Researcher: The target is ribosome-binding factor A from Thermodesulfobacteriota: MHYRHLRVAELIKEALGLILLEDIRDPDLQGLITISEVEVTPDLKRARVYYRVHGEDEEWARAERGFKRARKYIRHLIGEHVFLKYIPEIDFFPDRRPEDLEKFEKVFRDLSYGKDQEDS

The starting antibody Fv, numbered sequentially along each chain, is: VH: QVQLVQSGAEVKKPGASVKVSCKAFGYTFTRNWIHWVRQAPGQGLEWVGWINPLIGYAKYAQKFQGRVTMTRDTSISTAYMELSRLRSDDTAVYYCARDAGYPYTGALDVWGQGTMVTVSS VL: DIQMTQSPSSVSASVGDRVTIACRASQDIYIRLNWYQQRPGKAPQLLIYAASSLQSGVPSRFSGSGSGTDFTLTINSLQPEDFATYYCQQHTMGLSTFGGGTKLEIK

Modelled complex:
């Protein structure tokens, strides 16, 4: 069983994938951009969206400008894709963590929570 | 200056295929979507589809699903539209057009000169 | 698909007149509506984007308004070069459609 904010985060993440693929035409957001994580507050008022850019620093700078420019429109598009009474305020954050480090941190968190991990 | 230059006129028989090219100049080709729009003689504009040139992902109007393929070659900044199983009612001028990338819209700010495709019955 | 209905299909007017062209969407498209001018034998040219924003280089006598389903293009003080065909266009959920066009003819 999951809380509503976790379900809303999943819905927003799925919607953002489609929005980036088929709705966002901003030249600064045409790079290879993926949404790595979405966090929604328990009161459902705010969403923190973490994104990755596959490219050099210039492409990261473009994405930052594009998300600032498109933030309100993206929030509007989320409202058209998900059926919620209130769409959270959306903030975008770069996720510059290396993929290997992210995998390492996940394993470390799983061990910290007592989650058993079996070898293949 | 930003411009789109299309391939020359084509005459085809029913059942054949046609592939129209659209070469982009004056901007970074992979940053803007390219749309294809056609216009039969004396008729209005009809949207065919778009392609994202960076990733090669395309979306088509329902009417053209299964008959149209949009591709590109980023090394020569060129988009392509191929229409198969041609019929006489596919006779039209085919335009490529650049999506400006403006918020809220799919506004087409730069258009190619058009390519006349004639399908003789 | 979202249908776009333009009216009238044609209109006759004189230089100096004020002309209004309507476009109606079959469902709410917010402000995702663009207007184009096409002269005979030429490619279309963008006039208005996002319902009311004037494209660079377009004379201020052109204006657009509307949101949701009902949109208008207005030409104030019609000039000889404005006799052309006008199209509305929407883009919603990755799909686009054009209206049927409005031919503006000299009276």
């Amino acid at each position: 069983m999951h809380y509503r904010h976790l379900r809303v985060a999943e819905l927003i993440k799925e919607a953002l994938g489609l929005i980036l693929l088929e709705d966002i035409r901003d030249p600064d957001l045409q790079g290879l951009i993926t949404i790595s994580e979405v966090e929604v507050t328990p009161d459902l008022k705010r969403a923190r969206v973490y994104y990755r850019v596959h490219g050099e620093d210039e492409e990261w700078a473009r994405a930052e400008r594009g998300f600032k420019r498109a933030r309100k429109y993206i929030r509007h598009l989320i409202g058209e894709h998900v059926f919620l009474k209130y769409i959270p305020e959306i903030d975008f954050f770069p996720d510059r963590r290396p993929e290997d480090l992210e995998k390492f941190e996940k394993v470390f968190r799983d061990l910290s929570y007592g989650k058993d991990q079996e070898d293949s | 200056q930003v411009q789109l230059v299309q391939s020359g006129a084509e005459v085809k028989k029913p059942g054949a295929s046609v592939k129209v090219s659209c070469k982009a100049f004056g901007y970074t080709f992979t940053r803007n979507w390219i749309h294809w729009v056609r216009q039969a003689p004396g008729q209005g504009l009809e949207w065919v589809g778009w392609i994202n040139p960076l990733i090669g992902y395309a979306k088509y109007a329902q009417k053209f699903q299964g008959r149209v393929t949009m591709t590109r070659d980023t090394s020569i900044s060129t988009a392509y539209m191929e229409l198969s199983r041609l019929r006489s009612d596919d006779t039209a001028v085919y335009y490529c057009a650049r999506d400006a990338g403006y918020p809220y819209t799919g506004a087409l700010d730069v258009w190619g000169q058009g390519t006349m495709v004639t399908v003789s019955s | 698909d979202i249908q776009m209905t333009q009216s009238p299909s044609s209109v006759s007017a004189s230089v100096g007149d004020r002309v209004t062209i309507a476009c109606r969407a079959s469902q709410d498209i917010y402000i995702r509506l663009n207007w184009y001018q096409q002269r005979p034998g030429k490619a279309p040219q963008l006039l208005i984007y996002a319902a009311s924003s004037l494209q660079s280089g377009v004379p201020s006598r052109f204006s657009g308004s509307g949101s949701g389903t009902d949109f208008t293009l207005t030409i104030n003080s019609l000039q000889p070069e404005d006799f052309a065909t006008y199209y509305c266009q929407q883009h919603t959920m990755g799909l686009s459609t054009f209206g049927g066009g409005t031919k503006l003819e000299i009276k």

Modeller: All structures and binding changes here are computed rather than measured, reflecting how a structure prediction model rates each variant's interface.

Researcher: What does VH Asp99Phe/VL Gly94His do?

Modeller: VH Asp99 forms a salt bridge with target Arg25, and VL Gly94 makes a backbone hydrogen bond to target Asp23. With both replaced, predicted affinity falls sharply. No reliable pose emerges. Losing the salt bridge may contribute, but this variant cannot separate the two mutations.

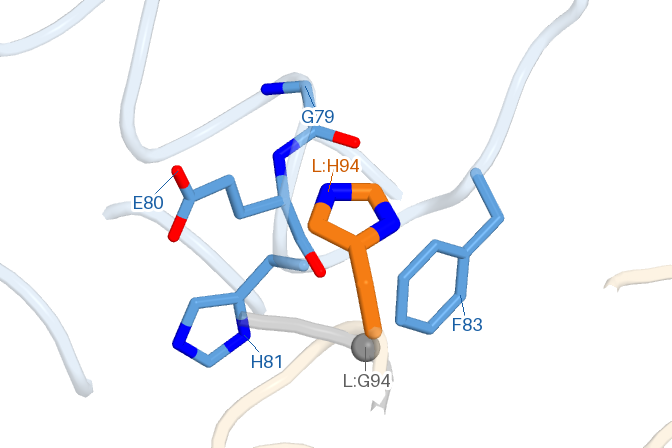
VL Gly94His near target Glu80 and His81, with the old binder overlaid on the new pose, the old residue gray, the new orange and target residues blue. These views use one predicted model apiece and draw its polar contacts as dashes; a bond that most other predictions lack is treated as absent in the text.

Researcher: And VH Asp99Tyr alone?

Modeller: This replaces the same CDR-H3 partner of target Arg25, and is predicted to diminish binding greatly. Again the binder cannot be placed with confidence. A bulky, neutral ring probably cannot stand in for a compact carboxylate.

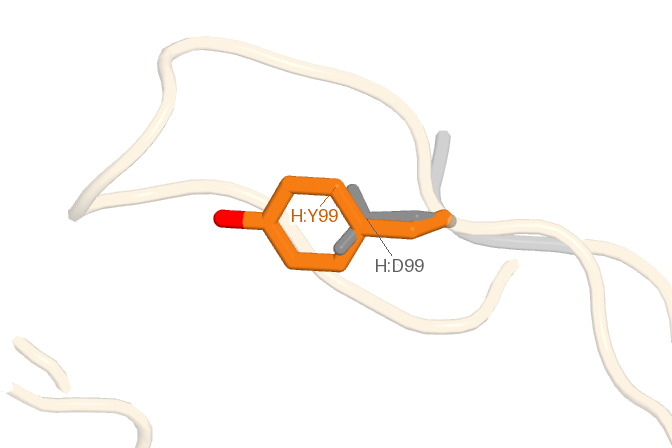
VH Asp99Tyr, with the old binder overlaid on the new pose and no target residue near enough to draw.

Researcher: What about VL Gly94Ala?

Modeller: This CDR-L3 glycine bonds to target Asp23 through its backbone. Predicted affinity is essentially unchanged, so the start remains the current lead. Alanine keeps that bond and touches target Glu22, while VL His91 loses its hydrogen bond to target Arg25. There seems to be room for a methyl group.

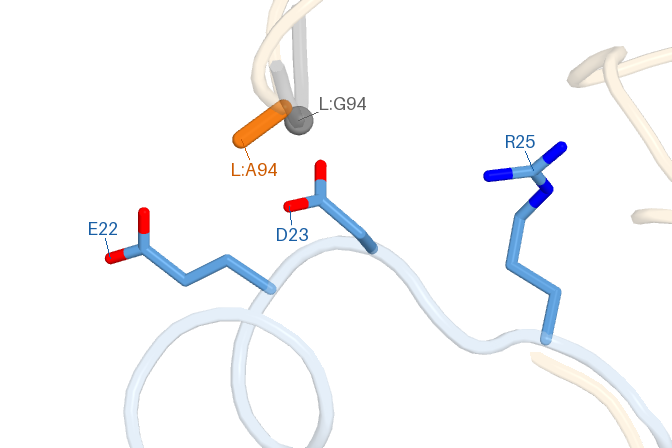
VL Gly94Ala with target Glu22, Asp23 and Arg25.

Researcher: How does VH Trp33Tyr fare?

Modeller: The CDR-H1 tryptophan rests against target Glu22 and Arg25 and hydrogen-bonds to Gln30. Predicted affinity falls. Tyrosine contacts Arg25 and Gln30 and bonds to the backbone of target Leu21, but gives up the Glu22 contact and the Gln30 bond. The larger indole probably spans this patch better.

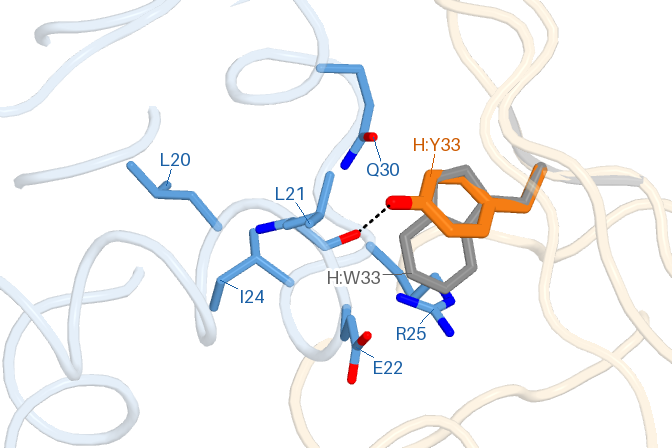
VH Trp33Tyr with target Leu21, Glu22, Arg25 and Gln30, the old binder overlaid on the new pose.

Researcher: What comes of VH Asn32Trp/VL Tyr30Gln?

Modeller: VH Asn32 only grazes target Pro27, and VL Tyr30 lies against target His76. Predicted affinity holds about level, and neither mutation is kept. Tryptophan sits against Pro27 and glutamine adds a hydrogen bond to His76, but VL His91 loses its contacts with target Arg25. Gains and losses may cancel.

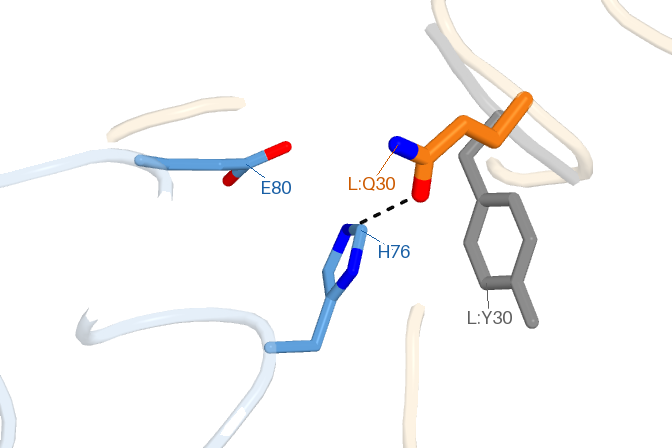
VL Tyr30Gln with target His76 and Glu80, the old binder overlaid on the new pose.

Researcher: And VH Asp99Lys?

Modeller: This reverses the charge of the residue paired with target Arg25. Predicted affinity falls steeply, leaving no trustworthy pose. Lysine would be expected to repel arginine, but since neutral tyrosine also fares badly, the shared problem is probably the missing aspartate.

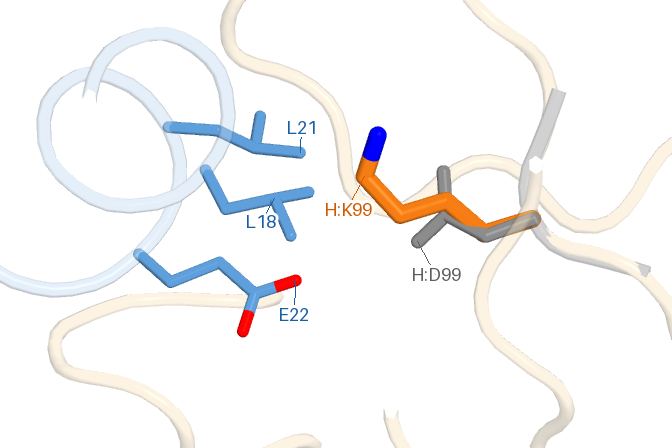
VH Asp99Lys with target Leu18, Leu21 and Glu22, the old binder overlaid on the new pose.

Researcher: What does VL Gly94Asp do?

Modeller: Glycine offers just its backbone bond to target Asp23. The mutation is predicted to diminish binding. That bond disappears, and the new carboxylate presses against target Glu22. Since alanine is tolerated, like-charge repulsion is a plausible cause, perhaps along with the extra size.

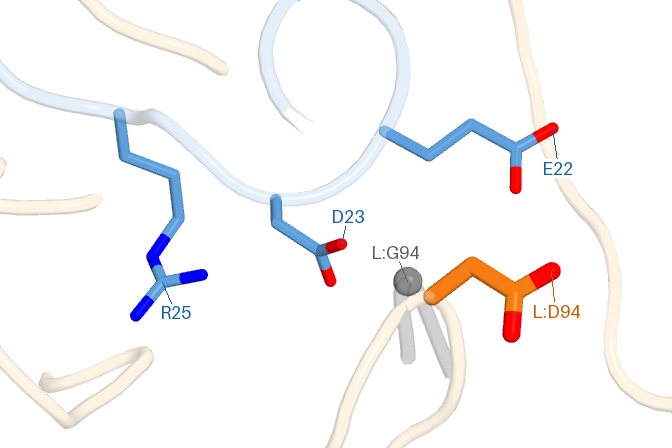
VL Gly94Asp with target Glu22, Asp23 and Arg25.

Researcher: What about VH Tyr57Gly?

Modeller: This CDR-H2 tyrosine covers target Leu21 and Glu22 and hydrogen-bonds to the latter. Predicted affinity falls a long way. Glycine makes no lasting contact with the target, which suggests that the ring and its hydroxyl supply an important part of the interface.

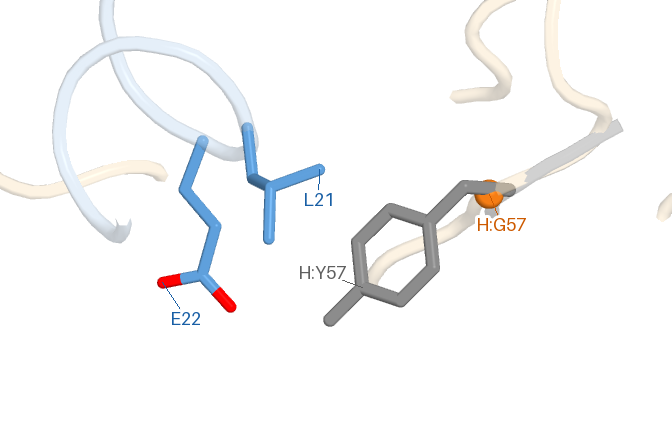
VH Tyr57Gly with target Leu21 and Glu22.

Researcher: How does VH Gly106Ala fare?

Modeller: The CDR-H3 glycine scarcely reaches target Arg25. Predicted affinity rises, and this variant becomes the current lead. Alanine nestles against Arg25, and target Tyr73 gains a contact with VL Tyr30 and a hydrogen bond with VL Arg32. VL His91 loses its hold on Arg25, but the methyl group probably fills a small gap beside the arginine.

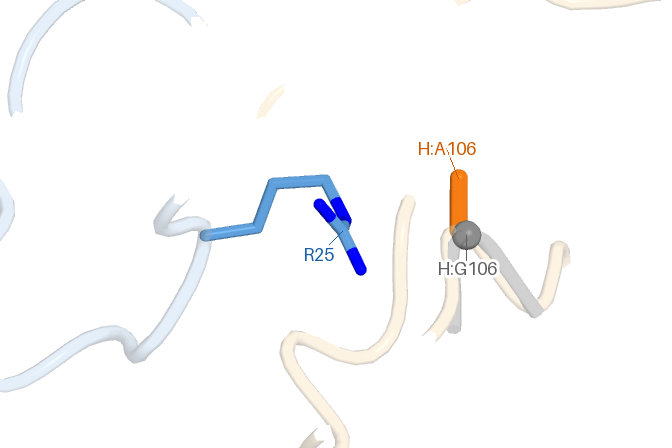
VH Gly106Ala with target Arg25.

Researcher: On that background, what does VH Lys59His/Tyr104Leu do?

Modeller: VH Lys59 forms a salt bridge with target Glu22, while VH Tyr104 meets target Tyr73 through packing and a backbone hydrogen bond. The pair is predicted to diminish binding substantially. Histidine hardly reaches Glu22, and leucine still touches Tyr73 but without the bond. VL Tyr30 and Arg32 also let go of Tyr73. Either the lost charge pair or the lost aromatic ring could be responsible, or both.

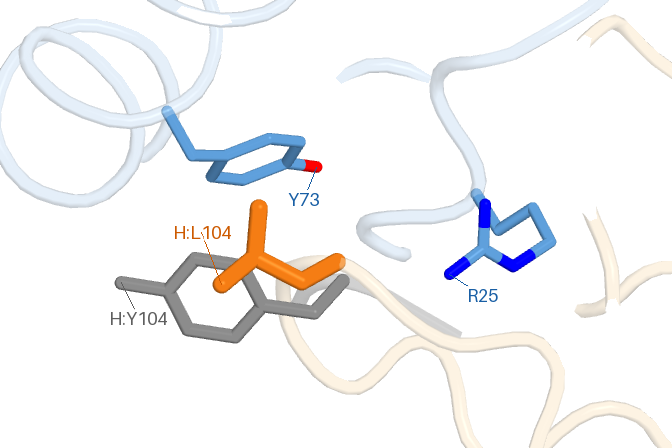
VH Tyr104Leu with target Arg25 and Tyr73.

Researcher: And VL His91Asp?

Modeller: In the current lead, this CDR-L3 histidine only brushes target Glu22 and Arg25. Predicted affinity falls. Aspartate forms a salt bridge with Arg25, but target Tyr73 loses its bonds to VH Tyr104 and VL Arg32 and its contact with VL Tyr30. A second acid on that arginine may not repay the disturbance elsewhere.

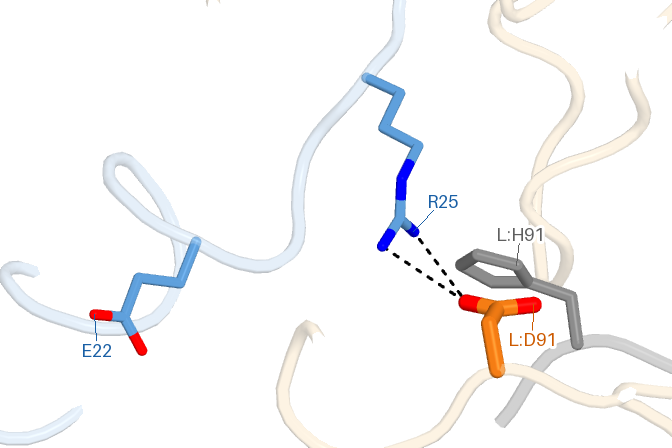
VL His91Asp with target Glu22 and Arg25.

Researcher: What comes of VH Asn52His/Ile55Asn?

Modeller: In CDR-H2, VH Asn52 hydrogen-bonds to target Gln30 and VH Ile55 leans on target Leu32. Together the mutations are predicted to diminish binding. Histidine retains a bond to Gln30, whereas the new asparagine leaves Leu32 and only skims target Leu21. Losing a hydrophobic side chain is a plausible cause, though neither mutation is isolated.

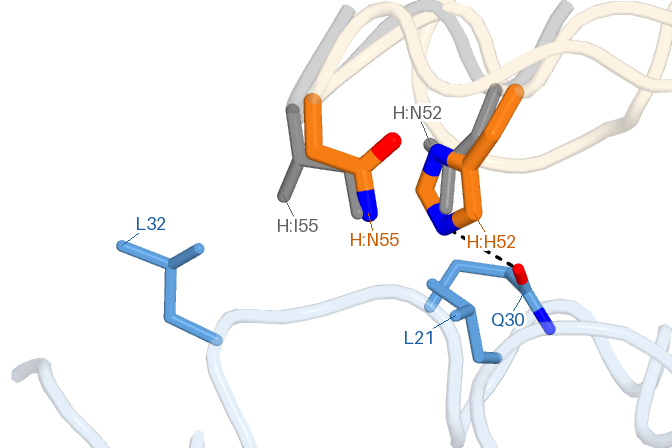
VH Asn52His/Ile55Asn with target Leu21, Gln30 and Leu32.

Researcher: What about VH Pro103Leu?

Modeller: This CDR-H3 proline has no consistent contact with the target. The mutation is predicted to boost binding and joins VH Gly106Ala in the current lead. Leucine lies against Ala70 and Tyr73 on a target helix. The added hydrophobic contact apparently outweighs the loss of the backbone bond from VH Tyr104 to that tyrosine.

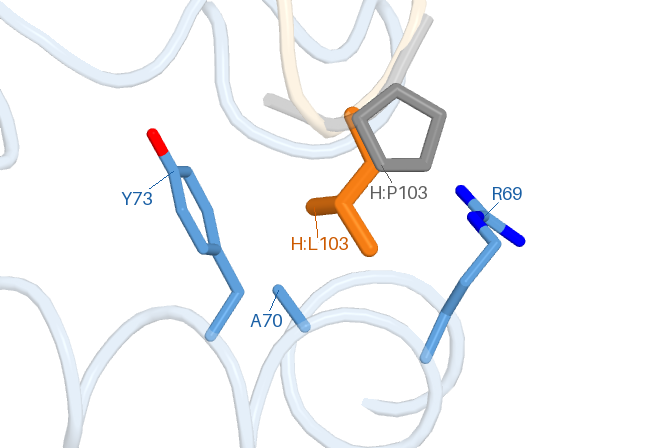
VH Pro103Leu with target Arg69, Ala70 and Tyr73.

Researcher: How does VH Arg31Ile fare?

Modeller: The CDR-H1 arginine touches target Pro27 and sits near the like charge of target Arg62. Predicted affinity hardly moves, so the current lead stands. Isoleucine keeps the Pro27 contact without the charge, suggesting that any repulsion there costs little.

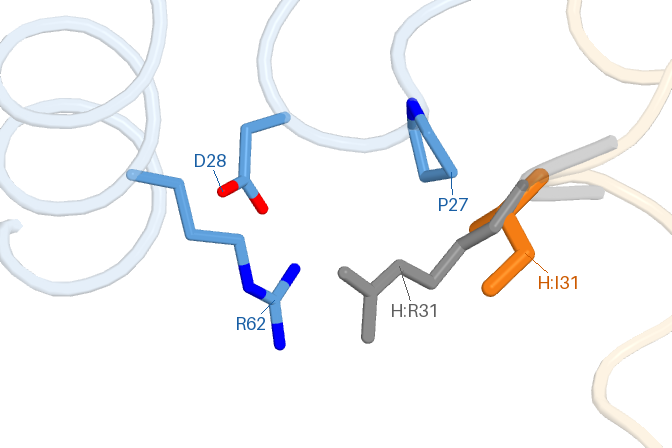
VH Arg31Ile with target Pro27, Asp28 and Arg62.

Researcher: And VL Arg32Tyr?

Modeller: This CDR-L1 arginine makes a salt bridge with target Glu80 and a hydrogen bond to target Tyr73. With the swap, predicted affinity falls. The new ring touches Tyr73 but replaces neither polar interaction, and neighbouring VL Tyr30 loses contact with target Tyr73 and His76. Arginine probably helps hold this loop against the helix.

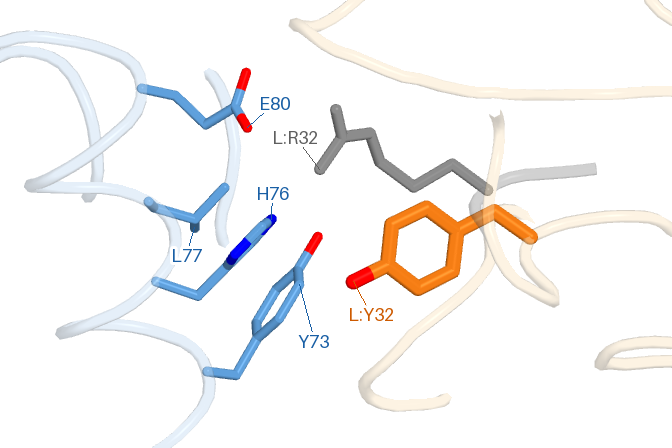
VL Arg32Tyr with target Tyr73, His76, Leu77 and Glu80.

Researcher: What does VH Thr105Ser/VL Met93His do?

Modeller: VH Thr105 makes a backbone hydrogen bond to target Arg25. VL Met93 makes one to target Asp23 and rests against target Glu80 and His81. Predicted affinity rises, and both mutations enter the current lead. All those contacts persist, and histidine adds a hydrogen bond to Glu80. That bond may help, but the credit cannot be divided between the two mutations.

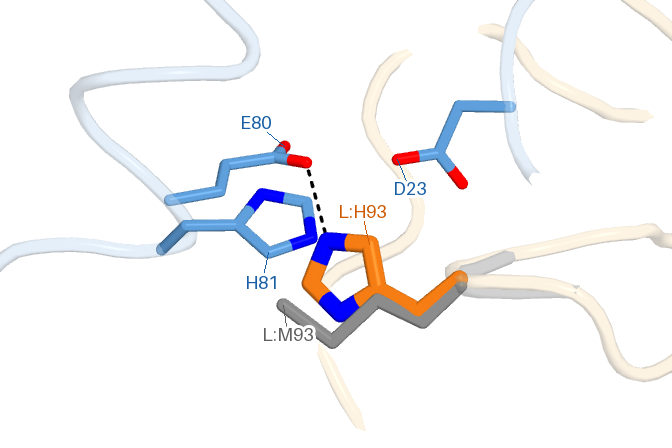
VL Met93His with target Asp23, Glu80 and His81, the old binder overlaid on the new pose.

Researcher: Which variant ranks highest overall?

Modeller: The one carrying VH Pro103Leu/Thr105Ser/Gly106Ala and VL Met93His. Its predicted affinity is far above that of the start, and its interface is modelled with confidence. Its sequence is: VH: QVQLVQSGAEVKKPGASVKVSCKAFGYTFTRNWIHWVRQAPGQGLEWVGWINPLIGYAKYAQKFQGRVTMTRDTSISTAYMELSRLRSDDTAVYYCARDAGYLYSAALDVWGQGTMVTVSS VL: DIQMTQSPSSVSASVGDRVTIACRASQDIYIRLNWYQQRPGKAPQLLIYAASSLQSGVPSRFSGSGSGTDFTLTINSLQPEDFATYYCQQHTHGLSTFGGGTKLEIK

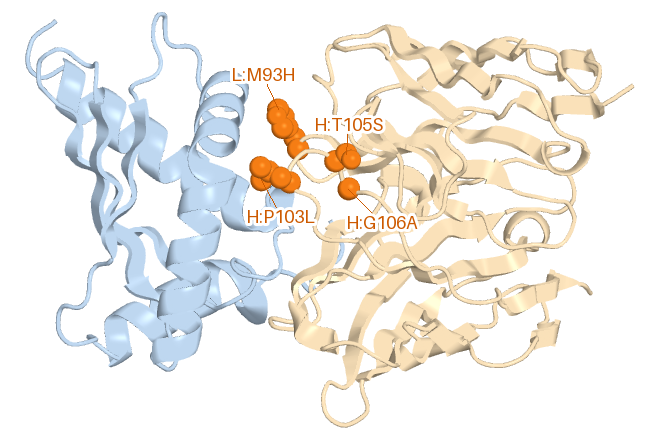
The whole final complex, with the target pale blue, the binder pale orange and side chains that differ from the start as orange spheres.

Researcher: So what does this target want from a binder?

Modeller: The predictions favor opposite charges facing three target residues: VH Asp99 for Arg25, VL Arg32 for Glu80 and VH Lys59 for Glu22, although the evidence for the lysine comes from a double mutation. They also favor large aromatics around target Leu21, Glu22 and Arg25, namely tryptophan at VH 33 and tyrosine at VH 57.

In CDR-H3, they prefer nonpolar side chains that reach the target, with alanine at VH 106 against target Arg25 and leucine at VH 103 against target Ala70 and Tyr73. Serine at VH 105 and histidine at VL 93 are favored as a pair. Keeping VH Asn52, Ile55 and Tyr104 looks prudent, though none is varied alone, while VH 31, VH 32 and VL 30 tolerate the substitutions tried.

They argue against an aromatic or positive residue at VH 99, stripping the side chain from VH 57, and placing an acid at VL 94, where glycine or alanine fits beside target Glu22. They also disfavor aspartate at VL 91, where a new salt bridge comes with lost contacts at target Tyr73.